# Varying a nanobody against a bacterial DsrE family protein

The target was a bacterial protein of the DsrE family, possibly a single domain of it. Its binding site centred on the end of a helix and the neighbouring loops and strands. The binder was a nanobody of 126 residues, with the usual three binding loops, CDR1 to CDR3.

Target sequence: MRHLSPLIALALLAPAAGAQQRSQSGPIIHSTGAVYALPSPDFETARDQEYKVAFEIGSASPSPDRLNVSLNTVARYLNMHAQAGVPTDQIHAAVVVHGTAGWEMLDDDAYRERPGVENPNSELIRELVASGAQVILCGQTAAGRGIPTDRLADGVQLSLSAMTAFLVLQEEGYRVNPW

Starting nanobody: EVQLVESGGGLVQPGGSLRLSCAASGRISSFVTIAWYRQAPGKGRELVAGILSNGFKNYADSVKGRFTISRDNAKNTLYLQMNSLRPEDTAVYYCVAGKEYNRVRKFGDEDAMDYWGQGTLVTVSS

Predicted starting complex, target first:
């Protein structure tokens, strides 16, 4: 079961000599978002800085039963900065979803009606929302594709458009990540 | 240890308005969910409105357009503005909060609420 971990519970363990380094999930996103430890990067990760990134996701996963890797990238962003020692209240993410990815914002019951499988992104979306991340669906996408906006995953927000969402987020200090 | 204390309940005529407040002893921004529940006499508890940690607001269908949930993180306070009140809104209103994400349950699931206030009575009657 998920629980709120105390800040002091996170420990980054160096890999044993001769062992292949393994990636680790957490401490923000637990279901995915695994990242490799990098304890001494030359390009410094400032720990007293606010990090605010807005991601754009326009394409669904190639398979309806597989996690959208672009959502996983958001999870990795959150986890890697926390693992590098940035306080979690200084790490912010927004995800602006449009295009075919819009279907992945549906709750499990609505999503299942089209491909016949549960939404593989559901747990990650719930974790992103719980972490405080903004998960925003383009209203033009929803209207144009017929995505039922009363059946979105909990915490997904509808914006007038993806363009509008990015403008609002940038006014709030979010940087647009090219990734 | 978290304490939630509601205030602002009372007697109001149909069509009137009330504003409920909930003061929290812990940081309101640290909860995954903070919400208002209500329980009418002889009925079960139901979600009225909630705010998720990302700021998303959700409302019961019966109150959409009439009630507005908000929070003030600086004052560590949750609010419920109730307009166009109806006799069926008569209930004890509870401020509730959940700290954990329940990966198998939806937003507003009663079982996910870890902390409950003592409630404030709202009576809508002529």
């Amino acid at each position: 079961m998920r629980h709120l971990s105390p800040l002091i519970a996170l420990a980054l363990l160096a890999p044993a000599a001769g062992a292949q380094q393994r990636s680790q999930s957490g401490p923000i996103i637990h279901s995915t978002g695994a990242v490799y430890a990098l304890p001494s990067p030359d390009f410094e990760t400032a720990r007293d800085q606010e990090y605010k990134v807005a991601f754009e996701i326009g394409s669904a996963s190639p398979s309806p039963d597989r996690l959208n890797v672009s959502l996983n990238t958001v999870a990795r962003y959150l986890n890697m900065h926390a693992q590098a020692g940035v306080p979690t209240d200084q790490i912010h993410a927004a995800v602006v979803v449009h295009g075919t990815a819009g279907w992945e914002m549906l709750d499990d019951d609505a999503y299942r009606e089209r491909p016949g499988v549960e939404n593989p992104n559901s747990e990650l979306i719930r974790e992103l929302v719980a972490s405080g991340a903004q998960v925003i669906l383009c209203g033009q996408t929803a209207a144009g594709r017929g995505i039922p906006t009363d059946r979105l995953a909990d915490g997904v927000q509808l914006s007038l458009s993806a363009m509008t969402a990015f403008l609002v987020l940038q006014e709030e200090g979010y940087r647009v990540n090219p990734w | 240890e978290v304490q939630l204390v509601e205030s602002g309940g009372g007697l109001v005529q149909p069509g009137g308005s009330l504003r409920l407040s909930c003061a929290a002893s812990g940081r309101i921004s640290s909860f995954v969910t903070i919400a208002w529940y209500r329980q009418a006499p002889g009925k079960g508890r139901e979600l009225v409105a909630g705010i998720l940690s990302n700021g998303f607001k959700n409302y019961a269908d019966s109150v959409k357009g009439r009630f507005t949930i908000s929070r003030d993180n600086a004052k560590n306070t949750l609010y419920l503005q109730m307009n166009s009140l109806r006799p069926e809104d008569t209930a004890v209103y509870y401020c509730v909060a959940g700290k954990e994400y329940n990966r198998v349950r939806k937003f507003g699931d009663e079982d996910a609420m870890d902390y409950w206030g003592q409630g404030t009575l709202v009576t809508v009657s002529s």

Every structure and effect on binding described here came from computation, not experiment. Each mutant was made from, and compared with, the best design so far, called the parent sequence.

## L52F and S53G

In the binder's CDR2, L52 rested against target V129, while S53 hydrogen-bonded to the backbone of target V129 and A130. Here L52F with S53G sharply lowered predicted binding. The mutant had no reliable pose and was dropped. A crowding ring, the missing serine hydroxyl or both could have been responsible.

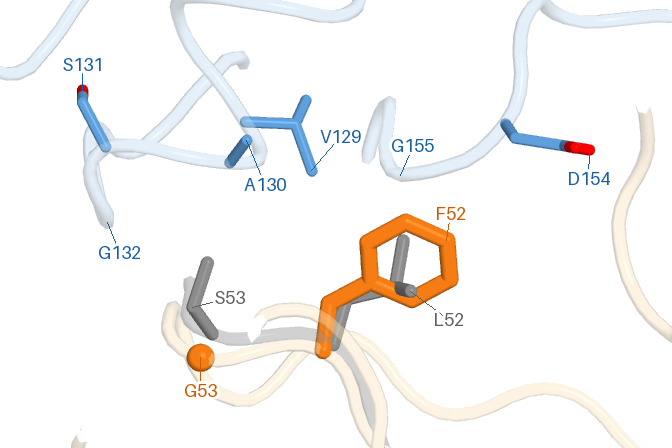
L52F and S53G are overlaid on the earlier pose near target V129 and A130, with old side chains gray, new ones orange and target residues blue. Throughout, dashed lines are the polar contacts of just the one model drawn; the text follows the consensus of the predictions, so the two can differ.

## S53G and K99E

S53G again removed the hydroxyl that bonded to the target backbone, while K99E reversed a CDR3 charge with no steady partner. Against the parent sequence, the pair was predicted to be far worse, and no convincing complex emerged. Suspicion fell on S53G, shared with the previous mutant, although it was never tested alone.

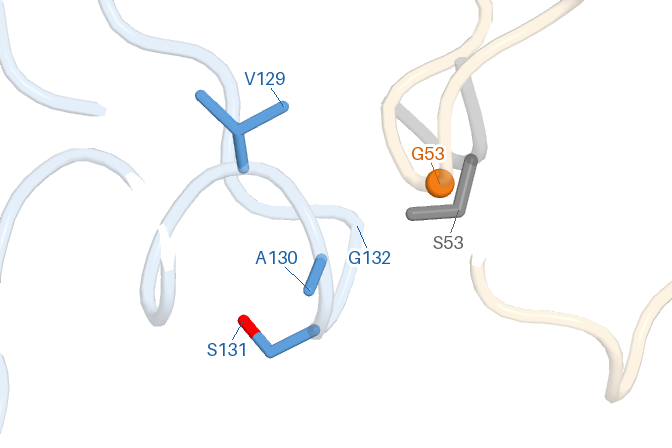
S53G is shown beside target V129, A130, S131 and G132.

## N58K

Binder N58, in CDR2, had no lasting contact with the target. Changing it to lysine was predicted to make the nanobody bind more tightly. K58 formed a salt bridge with target D154, probably because its long, positive side chain could reach that acidic loop residue. N58K was carried forward.

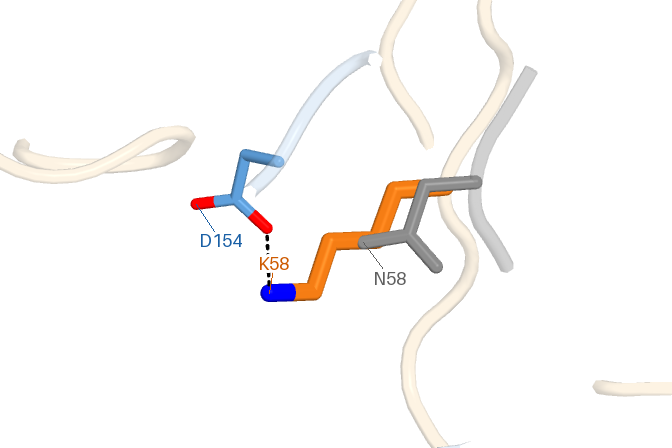
N58K is shown with target D154.

## F56Y

F56Y added a hydroxyl to a CDR2 ring that lay against target D154 and G155. Here the substitution kept predicted binding about steady. Tyrosine retained the contact with G155, though not D154, and its hydroxyl apparently offered no net benefit. The parent sequence kept F56.

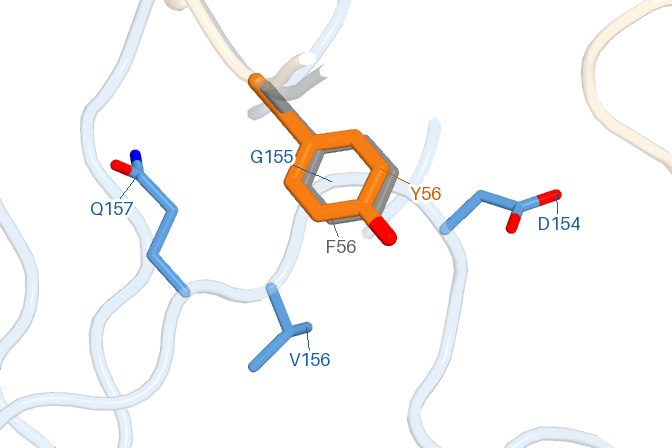
F56Y is shown along target residues D154 to Q157.

## V32L

V32L lengthened a CDR1 side chain that touched A130 on the target helix. Relative to the parent sequence, the computed result was worse. Leucine still touched A130, and binder S53 now packed there too, so the contacts did not explain the decline. The compact valine, which stayed, may simply have fitted better.

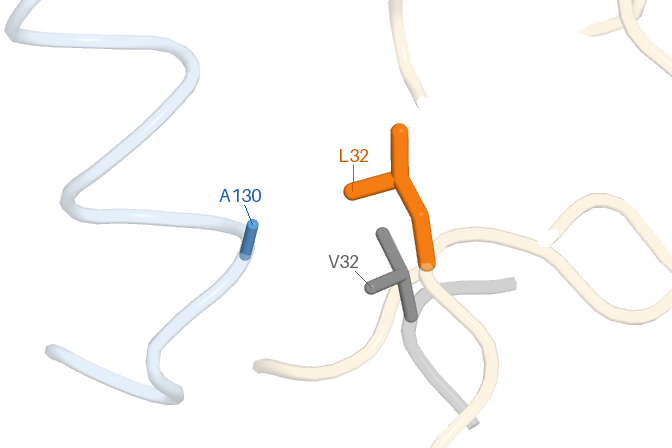
V32L is shown next to target A130.

## Y101W

In CDR3, binder Y101 hydrogen-bonded to target R126 and leaned on R126 and E127. Tryptophan in its place was expected to leave binding about as tight. The larger ring met target E123 instead, perhaps trading one patch of helix for a comparable one. Y101 was retained.

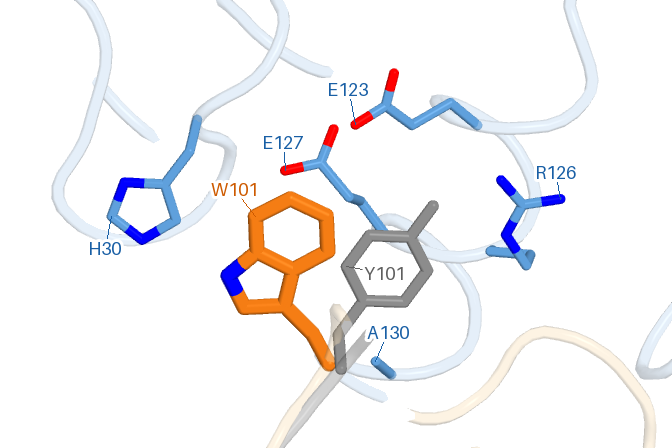
Y101W is shown with target E123, R126, E127 and A130.

## N54Y

Binder N54, in CDR2, nestled against target V129 and G132. Its side chain hydrogen-bonded to the backbone of target A133 and G155, and its own backbone bonded to target Q134. Here N54Y greatly reduced predicted binding and was rejected. No dependable pose was found, plausibly because a bulky ring could neither fit the space nor reproduce the amide's hydrogen bonds.

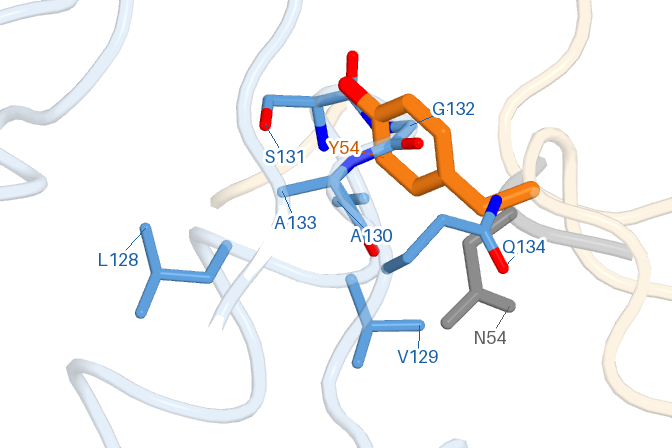
N54Y is overlaid on the earlier pose among target residues L128 to Q134.

## L52K and Y101F

L52K put a charge where the binder touched target V129, and Y101F removed the hydroxyl from the ring beside target R126 and E127. The prediction placed this mutant far below the parent sequence, with no trustworthy pose. Lysine against a nonpolar valine seemed the likelier problem, but losing the hydrogen bond to R126 could also have mattered.

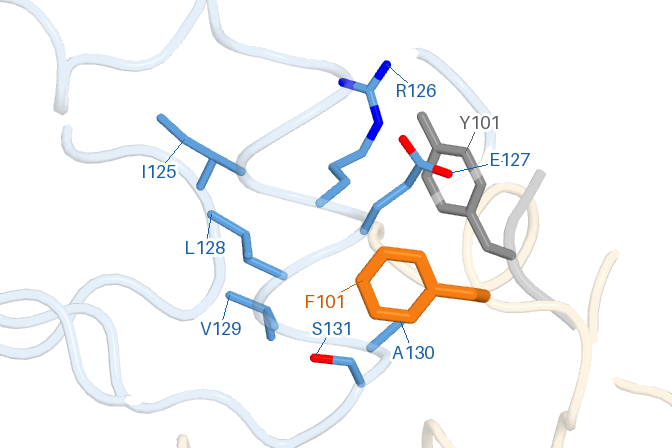
Y101F is overlaid on the earlier pose beside target residues I125 to S131.

## K106S

Binder K106, in CDR3, only grazed target D154. Shortening it to serine left the nanobody binding about as tightly in the model. Serine grazed D154 too, suggesting that this lysine's charge had contributed little despite the nearby acid. The substitution was not kept.

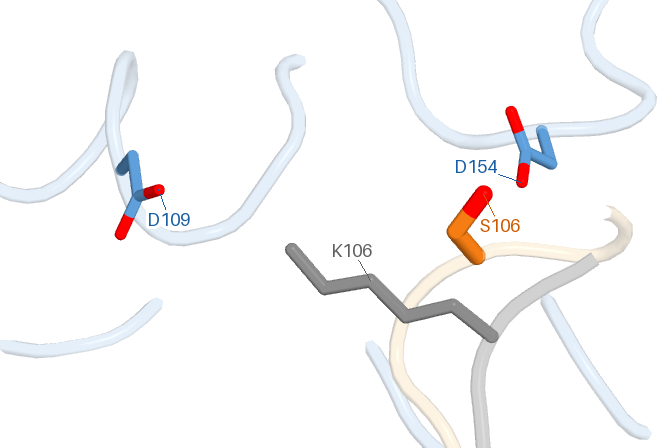
K106S is shown with target D109 and D154.

## F107Y

Binder F107, also in CDR3, pressed against target D154 and made a backbone hydrogen bond to it. Here F107Y lowered predicted binding. The packing survived but the hydrogen bond did not, perhaps because accommodating the hydroxyl shifted the loop. Phenylalanine stayed.

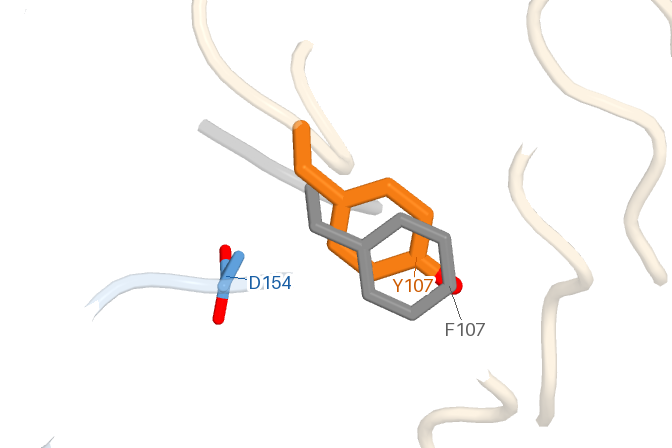
F107Y is shown beside target D154.

## F56Q

F56Q replaced the binder ring lying on target D154 and G155 with a flexible, polar side chain. Compared with the parent sequence, it was computed to be far worse and could not be placed reliably on the target. Since tyrosine had been tolerated, the position probably needed a flat aromatic face to cover this glycine-containing loop.

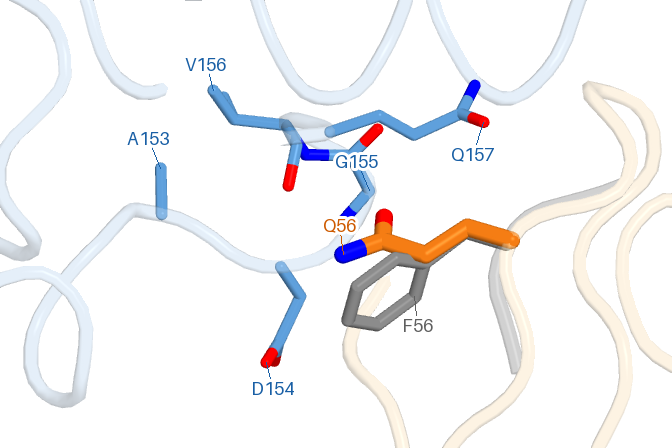
F56Q is overlaid on the earlier pose along target residues A153 to Q157.

## G108F

G108F put a ring on a CDR3 glycine that had no steady target contact. The substitution was predicted to tighten binding. F108 itself only brushed target D154, but other binder rings gained contacts: F56 with target Q157, Y101 with target A130, and F107 with target R126. F107 also lost its backbone hydrogen bond to D154, so that bond was apparently dispensable. The benefit may have come indirectly, from a resettling of the loop. G108F joined N58K in the parent sequence.

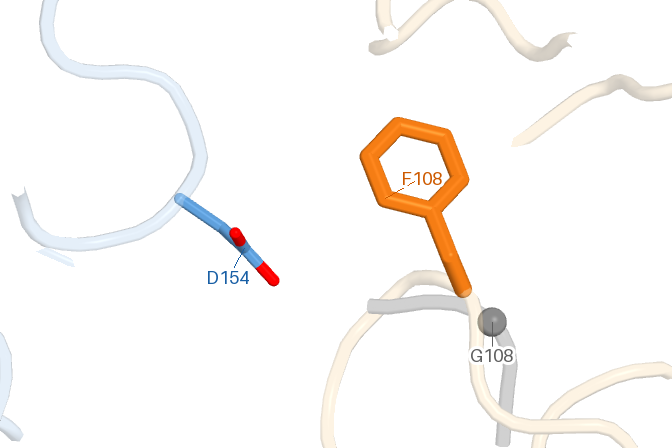
G108F is shown near target D154.

## Y101M

Binder Y101 now lay across target R126, E127 and A130. Here a change to methionine weakened predicted binding and was discarded. Methionine reached the same residues, although binder F56 lost touch with target V156. Given the earlier tolerance of tryptophan, a rigid ring probably suited this helix face better than a flexible chain.

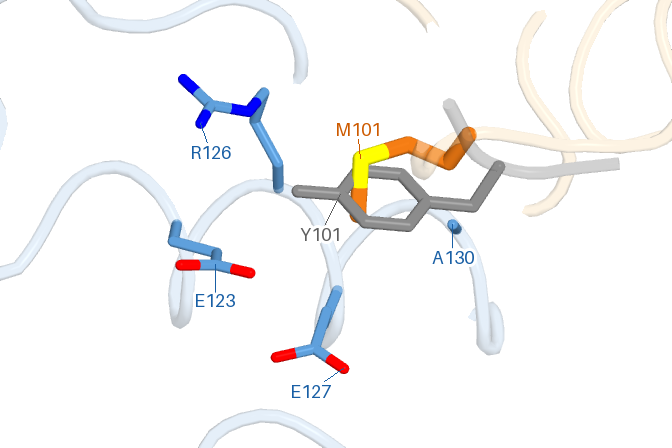
Y101M is shown with target E123, R126, E127 and A130.

## N54E and K58V

N54E altered the binder amide that bonded to the backbone of target A133 and G155, and K58V removed the lysine paired with target D154. The modelled outcome was much worse than for the parent sequence, and no credible pose remained. Glutamate cannot donate hydrogen bonds as asparagine does, and valine cannot form a salt bridge, so either change could have contributed.

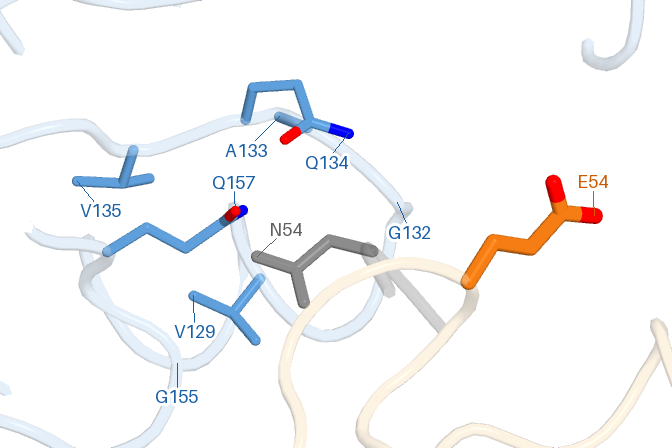
N54E is overlaid on the earlier pose near target V129, A133, Q134 and G155.

## L52T

L52T placed a smaller, more polar binder residue against target V129. It was expected to leave the nanobody binding less tightly. Threonine still reached V129, and binder F56 gained a contact with target D154, so no lost contact accounted for the result. Leucine probably covered the nonpolar valine more fully, and it was retained.

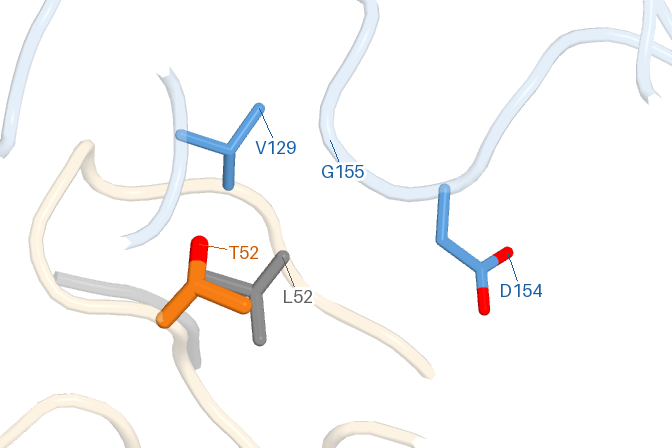
L52T is shown with target V129, D154 and G155.

## G98A and N102K

G98A and N102K changed two CDR3 residues, neither in steady contact with the target. Here the pair raised predicted binding, and both entered the parent sequence. Neither new residue made a lasting contact either, while binder F56 took over from F107 in packing against target D154. That exchange hardly explained the gain. Alanine might have stiffened the loop, or lysine might have complemented the site's acidic residues from a distance, but their effects were not separated.

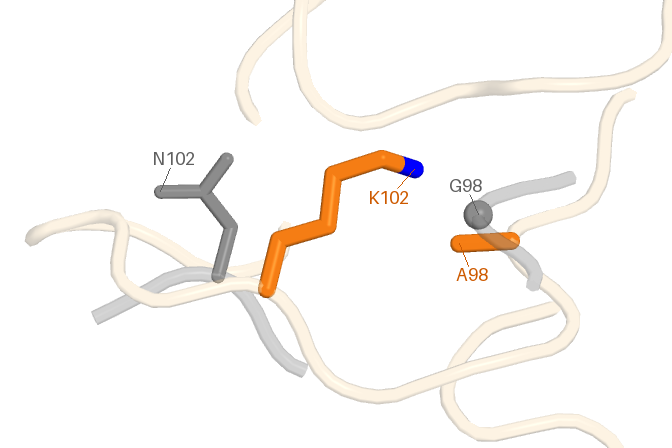
G98A and N102K are shown with no target residue close enough to draw.

## F56Y in the updated parent sequence

F56Y was tried again, with the binder ring now spanning target D154, G155, V156 and Q157. The prediction was roughly equivalent to that for the parent sequence. Tyrosine kept all but the D154 contact, and binder N54 lost its packing against target V129. Once more, either ring seemed adequate, and F56 stayed.

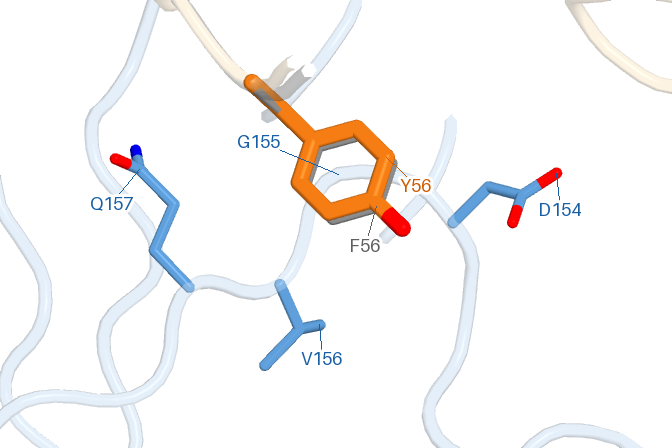
F56Y is shown beside target D154, G155, V156 and Q157.

## R105N

Binder R105, in CDR3, formed a salt bridge with target D108. Replacing it with asparagine left predicted binding about as tight. The bridge disappeared and binder N54 stopped packing against target V129, while binder Y101 gained a hydrogen bond to target R126. The bridge may have been worth little, or the new bond may have offset its loss. R105N was not adopted.

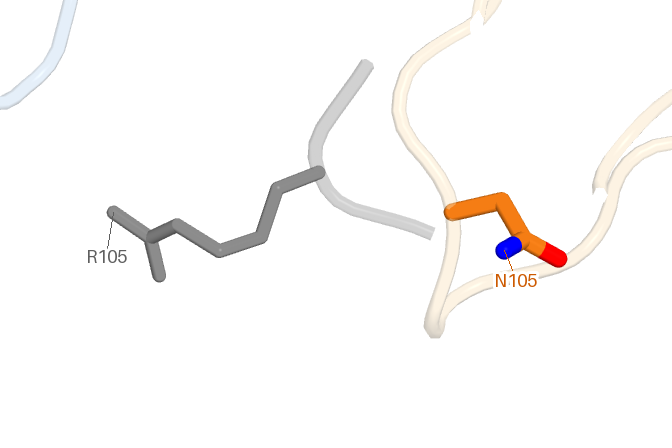
R105N is shown with the old binder overlaid on the new pose and no target residue close enough to draw.

## The resulting design

The best design overall carried N58K, G98A, N102K and G108F. It was predicted to bind far better than the starting nanobody, and its interface was modelled with confidence.

Final nanobody: EVQLVESGGGLVQPGGSLRLSCAASGRISSFVTIAWYRQAPGKGRELVAGILSNGFKKYADSVKGRFTISRDNAKNTLYLQMNSLRPEDTAVYYCVAAKEYKRVRKFFDEDAMDYWGQGTLVTVSS

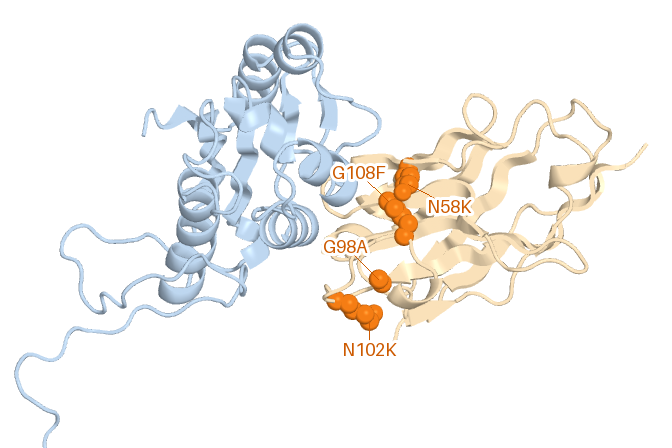
The whole final complex is shown with the target pale blue, the binder pale orange and the side chains that differ from the start as orange spheres.

## What this target wants from a binder

The predictions favored a CDR2 that closely matched the end of the target helix and the adjoining loops. That meant nonpolar L52 against target V129, small hydrogen-bonding side chains at S53 and N54 for the target backbone, phenylalanine or tyrosine at position 56 over target G155, and positive K58 within reach of target D154. The case for S53 rested on its contacts and on double mutants.

Along the target helix, the models preferred the binder's compact V32, tyrosine or tryptophan at 101, and phenylalanine at 107. They also favored binder F108, which packed against target D154 in the final complex, and the A98 and K102 pair, which had no steady contact. The charges on binder R105 and K106 each appeared optional.

The substitutions to avoid most, by these predictions, were a bulky ring at binder position 54 and a flexible polar residue at 56. Enlarging V32, swapping L52 for threonine, removing the ring at 101 and adding a hydroxyl to F107 carried smaller but clear predicted costs.